Shaping a nanobody against the protease Prp

A proline stands in a loop between a helix and a strand of our target, the ribosomal processing cysteine protease Prp from Oscillospiraceae. Its ring is rigid and nonpolar. What should a nanobody offer this residue and its neighbours?

The target sequence: MITAEFFLQGERFSGVSVRGHAGYAAYGHDVVCASVTSAVELVANGITEILKIPASVGAFENEVRIDLPDDLPVEAEQFLKALRLHLELLKQDYPENLRLTDTEV

The starting nanobody: EVQLVESGGGLVQPGRSLTLSCAASGFTFSDVWMGWYRQAPGKQRELVAAIIDDRTAYADSVKGRFTISRDNAKNSIYLQMNSLRPEDTALYYCARPDPRRGWLGLVWGQGTQVTVSS

Modelled complex:
Amino acid sequence: MITAEFFLQGERFSGVSVRGHAGYAAYGHDVVCASVTSAVELVANGITEILKIPASVGAFENEVRIDLPDDLPVEAEQFLKALRLHLELLKQDYPENLRLTDTEV
Amino acid sequence: EVQLVESGGGLVQPGRSLTLSCAASGFTFSDVWMGWYRQAPGKQRELVAAIIDDRTAYADSVKGRFTISRDNAKNSIYLQMNSLRPEDTALYYCARPDPRRGWLGLVWGQGTQVTVSS
């Protein structure tokens, strides 16, 4: 089970935390884990390398986390919105492998 | 090719200050995201501060006490740590996204130890 938790301040996305892994066969990464990881890293690259925004990015064995700066730049938030949509669509194909939650912070 | 070397760690008393340095080589330094991370014993590595150009971000636990800065002429970033607390004890690393892989890989230094103890 992979959990993606999106952080909100009112109507604005401020960050995301992606935790866990699907627990598949010993020799393979599951397609859900690979798809989610790639999407999150695309978003991090878009925010820091394209937009030049100093988001807080943690990439650890069991968690990838992105937090936007306090002023919540609109262009960076659009990347988080795109990720939210992408994962929602992925969840339609893999409802038992991916959970999405939203948390007011 | 890309190398990051931290320095400036040490043993200090609570309430004191310390400045960490990270010397970078092997890439064009300007406009690159760089950050300071720390890892306390038994804990996961956490971001402390980030900088790109003159824009900065900080972890809540260090806001108002730590300041990240950069000197493009010296290819270096710095972390000014004021009002140090025992919970700031950690191995401090500087890092950047890999020039070829971005956030698919991070380039880390070897770290510099900061110990805050009376």
């Amino acid at each position: 089970m992979i959990t993606a938790e999106f952080f909100l301040q009112g109507e604005r996305f401020s960050g995301v935390s992606v935790r866990g892994h699907a627990g598949y066969a010993a020799y393979g990464h599951d397609v859900v884990c690979a798809s989610v990881t790639s999407a999150v890293e695309l978003v991090a690259n878009g925010i820091t390398e394209i937009l030049k925004i100093p988001a807080s990015v943690g990439a650890f064995e069991n968690e990838v986390r992105i937090d936007l700066p306090d002023d919540l730049p609109v262009e960076a938030e659009q990347f988080l919105k795109a990720l939210r949509l992408h994962l929602e669509l992925l969840k339609q194909d893999y409802p038992e492998n991916l959970r999405l939650t939203d948390t007011e912070v | 090719e890309v190398q990051l070397v931290e320095s400036g760690g040490g043993l200090v008393q609570p309430g004191r200050s310390l400045t960490l340095s990270c010397a970078a080589s092997g890439f064009t330094f300007s406009d690159v995201w760089m950050g300071w991370y720390r890892q306390a014993p038994g804990k996961q590595r956490e971001l402390v501060a980030a900088i790109i150009d003159d824009r900065t971000a900080y972890a809540d636990s260090v806001k108002g006490r730590f300041t990240i800065s950069r000197d493009n002429a010296k290819n270096s970033i710095y972390l000014q740590m004021n009002s140090l607390r025992p919970e700031d004890t950690a191995l401090y690393y500087c890092a950047r996204p890999d020039p070829r892989r971005g956030w698919l890989g991070l380039v880390w230094g070897q770290g510099t130890q900061v110990t805050v103890s009376s």

Every structure and binding effect here is computed, not measured. Numbering runs sequentially along each chain and follows no antibody scheme. Each step mutates the incumbent, our best binder so far, and is judged against it.

At the outset, the binder's I52, R55 and A57 surround that proline, target P54. Binder W33 and Y37 hydrogen-bond to the target backbone, K63 pairs with target D70, and W103 and L104 lie against the helix.

What does P97→K in CDR3 do to the binder's affinity for the target? Result: nothing meaningful; predicted affinity holds steady. Proline only grazes target E49, while lysine rests against it and hydrogen-bonds to target N45. Other bonds come and go, including a lost one between binder W103 and target T48, perhaps cancelling the gain. We keep proline.

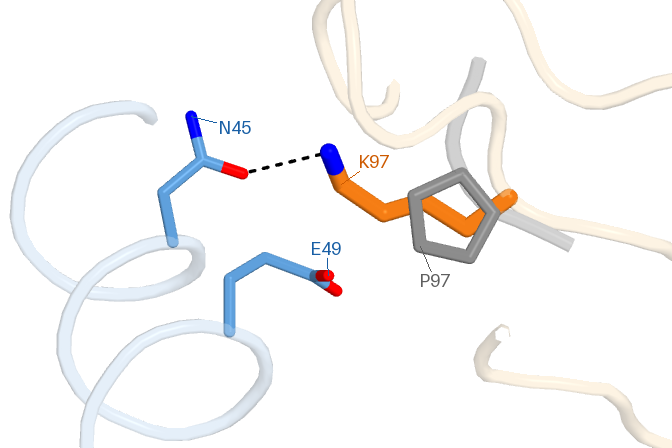
P97→K beside target N45 and E49, with the old side chain gray, the new one orange and target residues blue. Only one of the repeated predictions is pictured each time, with dashes for its possible hydrogen bonds; the text follows the consensus of the predictions, so the two can differ.

With R55→T in CDR2, is binding tightened or loosened? Result: loosened, by the look of the prediction. Arginine lies against target P54, and threonine may be too short to replace it, though the variant cannot be placed reliably.

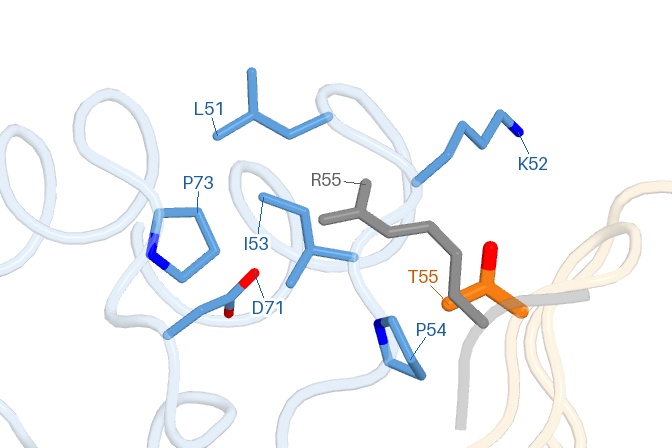
R55→T near target K52, I53 and P54.

After P97→R, does the binder bind more or less avidly? Result: more avidly, the model suggests. Where proline merely brushes target E49, arginine forms a salt bridge with it, hydrogen-bonds to target N45 and T48, and touches A44. Since lysine brings no gain, arginine's broad, hydrogen-bonding tip probably matters beyond its charge. This becomes the incumbent.

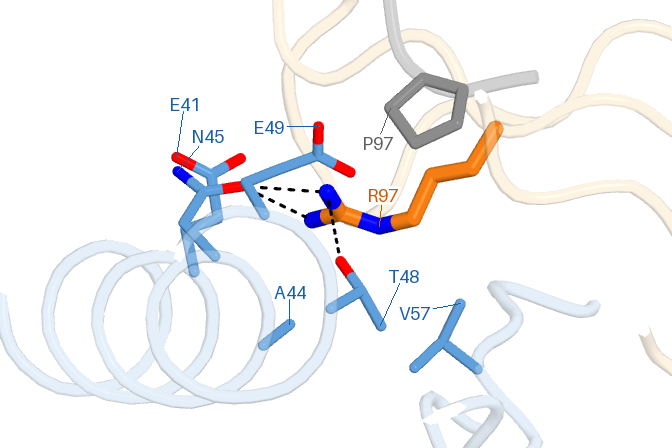
P97→R with target A44, N45, T48 and E49.

What does L106→W in CDR3 do to affinity? Result: lowers it, as computed. Leucine sits against G58 in the target strand. Tryptophan leaves the binding geometry uncertain, possibly because its double ring is too bulky there.

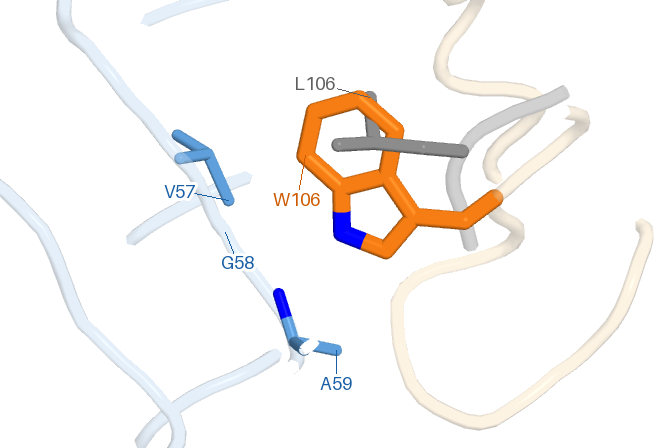
L106→W beside target V57, G58 and A59.

With W103→T, is binding tightened or loosened? Result: seemingly neither, in the prediction. In this comparison tryptophan is modelled against target T37, while threonine hardly reaches target E41. The contacts do not explain why losing so large a ring costs so little. Tryptophan stays.

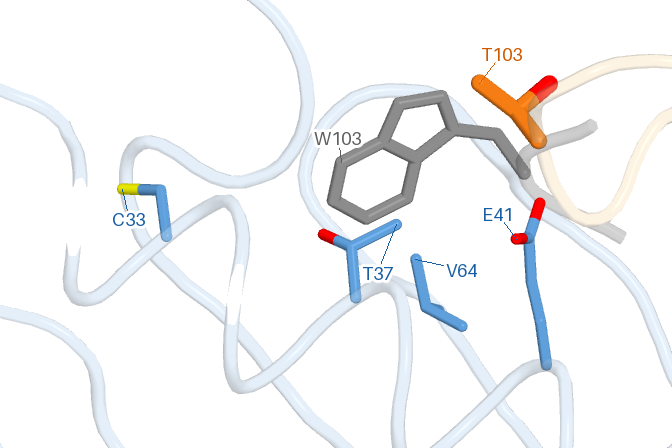
W103→T near target T37 and E41.

After A50→V/L104→I, does the binder hold on more or less avidly? Result: more avidly, we predict. Valine in CDR2 keeps alanine's contact with target P54 while offering more nonpolar surface. Position 104 moves from target V40, G58 and V64 to Y24 and E41, and binder W103 gains a hydrogen bond to target N45. Both mutations go forward, and neither can claim the credit alone.

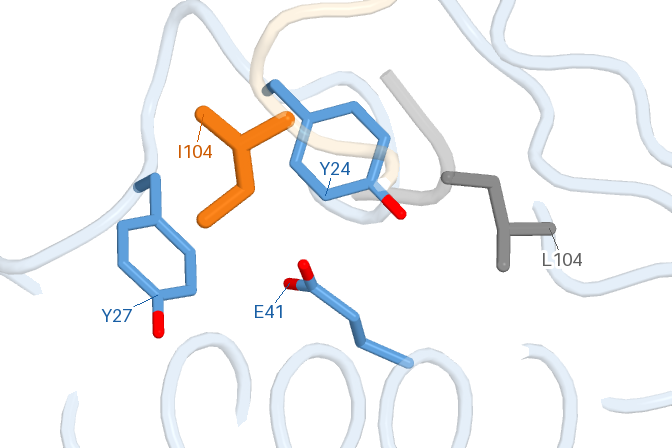
L104→I near target Y24 and E41, with the old binder laid onto the new pose.

What does G102→N in CDR3 do to affinity? Result: the model lowers it. Glycine skims target E41, and asparagine only skims E41 and N45, while binder W103 loses its backbone hydrogen bond to E41. The loop may need glycine's flexibility.

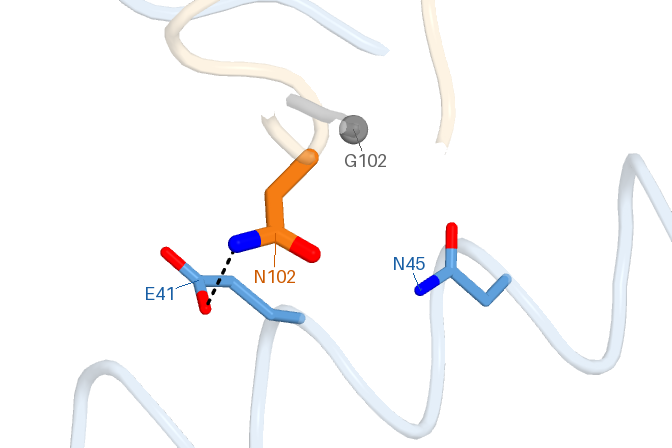
G102→N beside target E41 and N45.

Does I104→Y tighten binding or loosen it? Result: loosens it, by the computed account. Isoleucine nestles against target Y24 and E41, whereas tyrosine lands on target A59 and V64, and binder W103 leaves target A44. The larger ring seems to rearrange the loop.

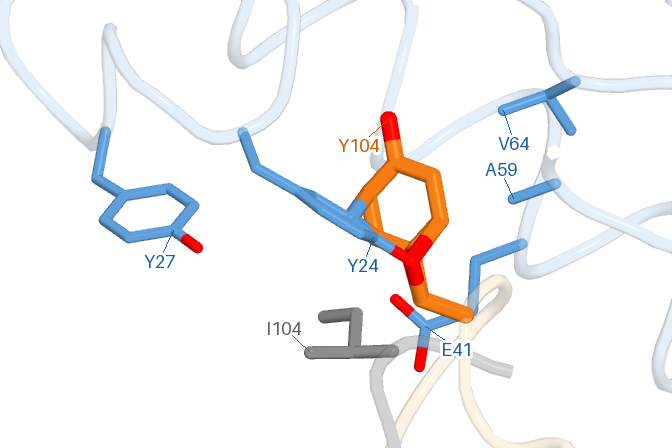
I104→Y among target Y24, E41, A59 and V64.

After W33→H/V50→W, is binding more or less avid? Result: far less avid, as predicted, with no dependable pose. In the incumbent, W33 of CDR1 covers target T48 and bonds to the backbone of target A55, while V50 meets P54. Shrinking the first, enlarging the second, or both could spoil the fit.

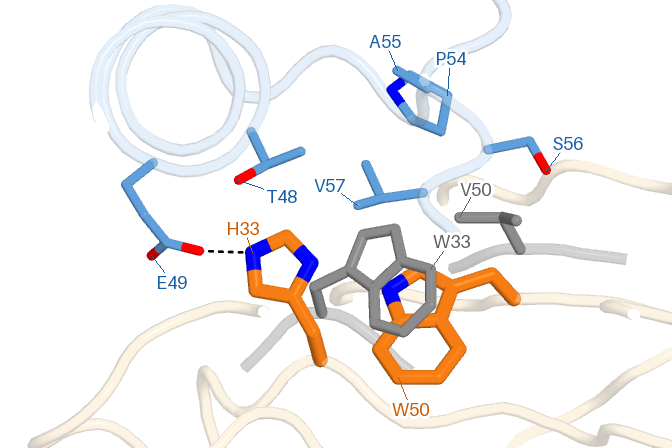
W33→H/V50→W with target T48, P54 and A55.

What does I104→V do to affinity? Result: nothing meaningful is predicted. Valine gives up packing against target Y24 and E41, but its backbone bonds to E41, and binder W33 picks up target V57. The trade looks even, so isoleucine remains.

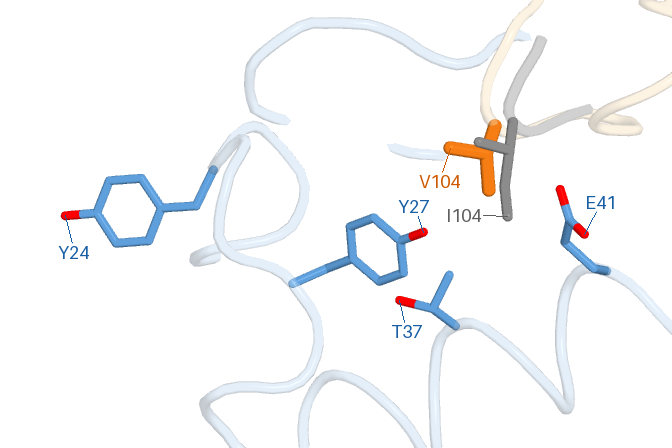
I104→V near target Y24 and E41.

With V50→L/R97→H, is binding tightened or loosened? Result: greatly loosened in the model, which finds no convincing arrangement. Histidine, short and mostly neutral, is unlikely to reproduce arginine's bonds to target N45 and E49, and leucine may crowd target P54. We cannot separate the effects.

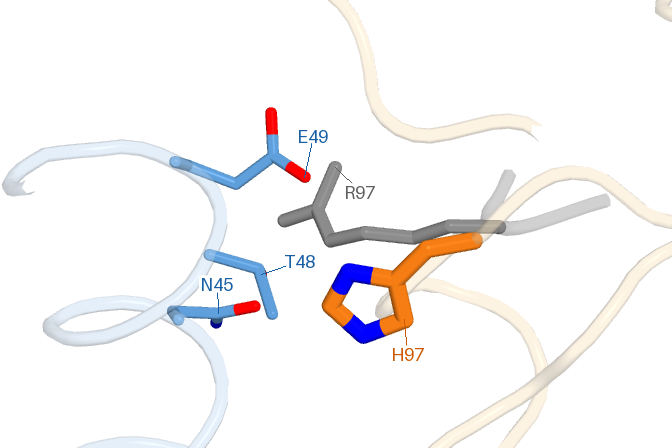
R97→H beside target N45, T48 and E49.

After I52→Y/R55→D, does the binder bind more or less avidly? Result: much less avidly, we expect. Binder I52 fits against target T48, K52 and P54, while R55 bonds to the backbone of target L51 and K52. Aspartate cannot donate those hydrogen bonds, and tyrosine adds bulk, but without a trustworthy structure either could be responsible.

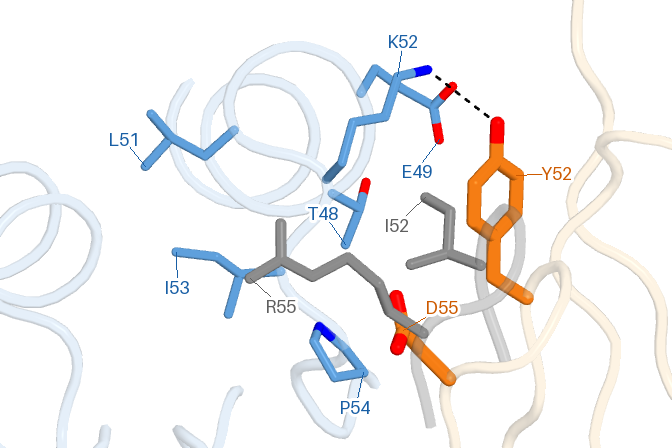
I52→Y/R55→D with target T48, L51, K52 and P54.

What does W103→V do to affinity? Result: computed affinity holds steady. Tryptophan spans target E41, A44, T48 and V57 and bonds to N45; valine settles against target T37, V40 and E41. That alternative packing may compensate, but the incumbent stands.

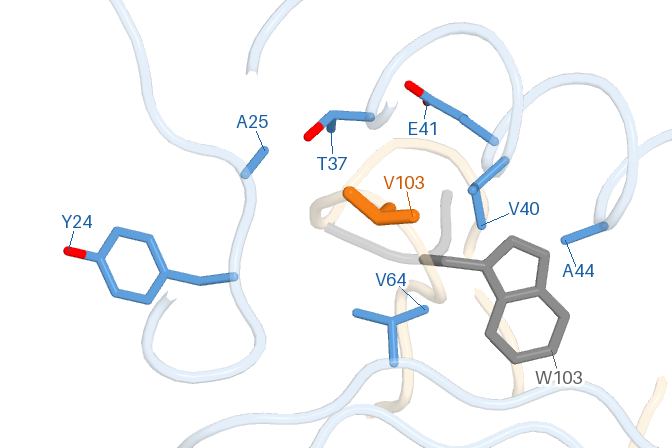
W103→V among target T37, V40, E41 and A44.

With R97→N, is binding tightened or loosened? Result: loosened sharply, by the look of the prediction. The variant's placement is unresolved. Asparagine can hydrogen-bond, but lacks the charge to pair with target E49 and probably the reach for N45.

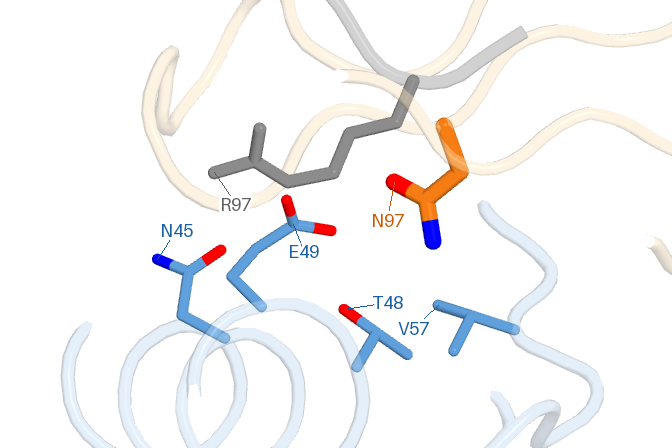
R97→N near target N45 and E49, with the variant laid onto the earlier design's pose.

After V50→M, is binding more or less avid? Result: far less avid, as modelled. Methionine retains target P54 and adds target A55, while binder W103 loses its bond to target N45. These changes hardly explain so large a drop; perhaps a long side chain strains a snug space.

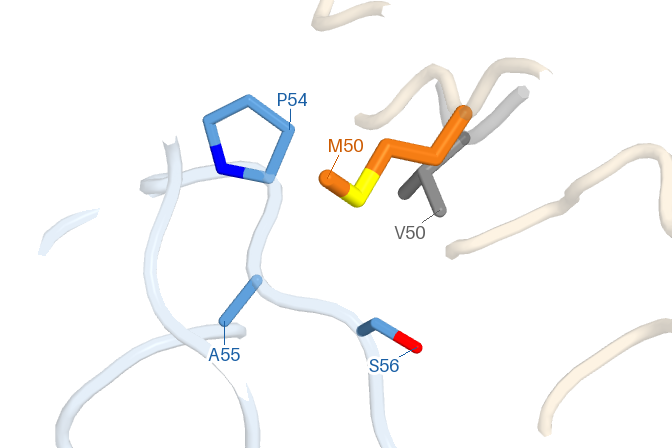
V50→M beside target P54, A55 and S56.

What does L106→Q do to affinity? Result: raises it, according to the prediction. Leucine simply leans on target A59, whereas glutamine hydrogen-bonds to the backbone of target V57 and A59. An amide both donates and accepts, which plausibly suits an exposed strand edge. Binder I104 also gains a backbone bond to target E41, though W103 loses its bond to N45. Glutamine joins the incumbent.

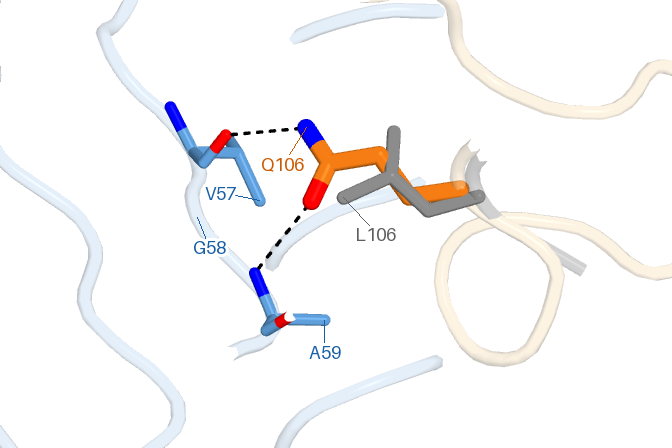
L106→Q alongside target V57, G58 and A59.

With R97→Y, is binding tightened or loosened? Result: greatly loosened, in computed terms, and no credible pose emerges. Arginine engages target N45 and E49; tyrosine is long but uncharged, so losing the salt bridge is a likely cause.

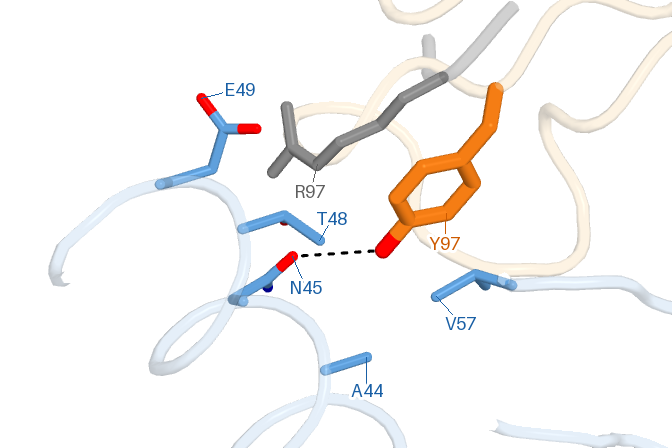
R97→Y with target N45, T48 and E49.

After Q106→I, does the binder bind more or less avidly? Result: less avidly, the model suggests. Isoleucine only brushes target V57 and A59, and its side chain cannot bond to their backbone as glutamine's does. A new contact between binder R45 and target F60 apparently falls short of compensating.

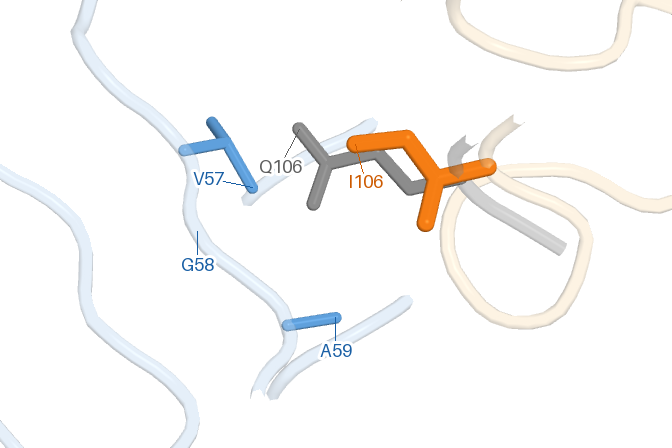
Q106→I beside target V57, G58 and A59.

What does W103→K do to affinity? Result: lowers it steeply, as predicted. Tryptophan covers target E41, A44, T48 and V57, while lysine makes only glancing contact with target E41, V57, G58 and A59. Since threonine and valine are tolerated, a poorly paired charge is a likelier cause than the missing ring.

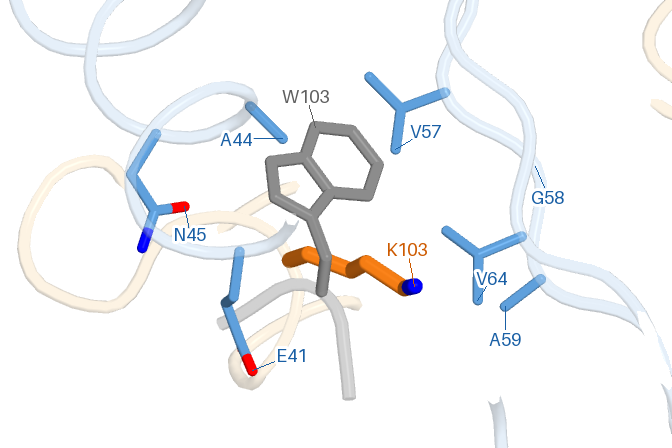
W103→K among target E41, A44, V57 and A59.

The best design overall carries A50→V/P97→R/L104→I/L106→Q. It is predicted to bind far better than the start, and its interface is modelled with confidence.

Its sequence: EVQLVESGGGLVQPGRSLTLSCAASGFTFSDVWMGWYRQAPGKQRELVAVIIDDRTAYADSVKGRFTISRDNAKNSIYLQMNSLRPEDTALYYCARRDPRRGWIGQVWGQGTQVTVSS

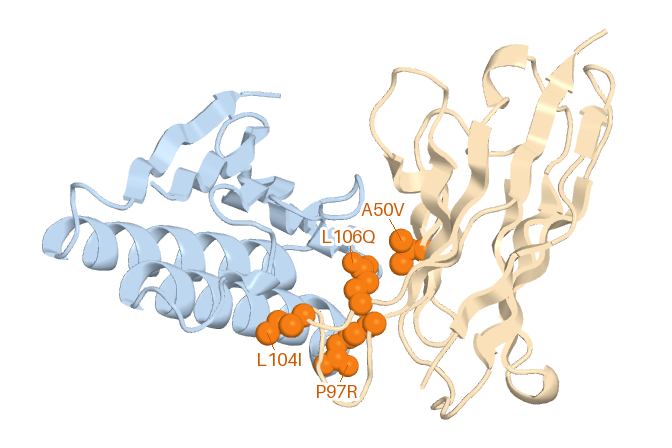
The final complex, with the target pale blue, the binder pale orange and side chains that differ from the start as orange spheres.

So what does this target want? Along its helix, the predictions favor arginine at binder position 97, reaching target N45 and E49. Along its strand, they favor glutamine at 106, bonding to the backbone. Around target P54, they favor compact valine at 50 with the binder's I52 and R55, and W33 retained nearby. Isoleucine or valine suits binder position 104, and glycine suits 102, although the gain from V50 and I104 is seen only as a pair. Position 103 accepts tryptophan, valine or threonine.

The predictions advise against replacing either interface arginine, putting long side chains at 50, placing aromatic rings at 104 or 106, or bringing lysine to 103.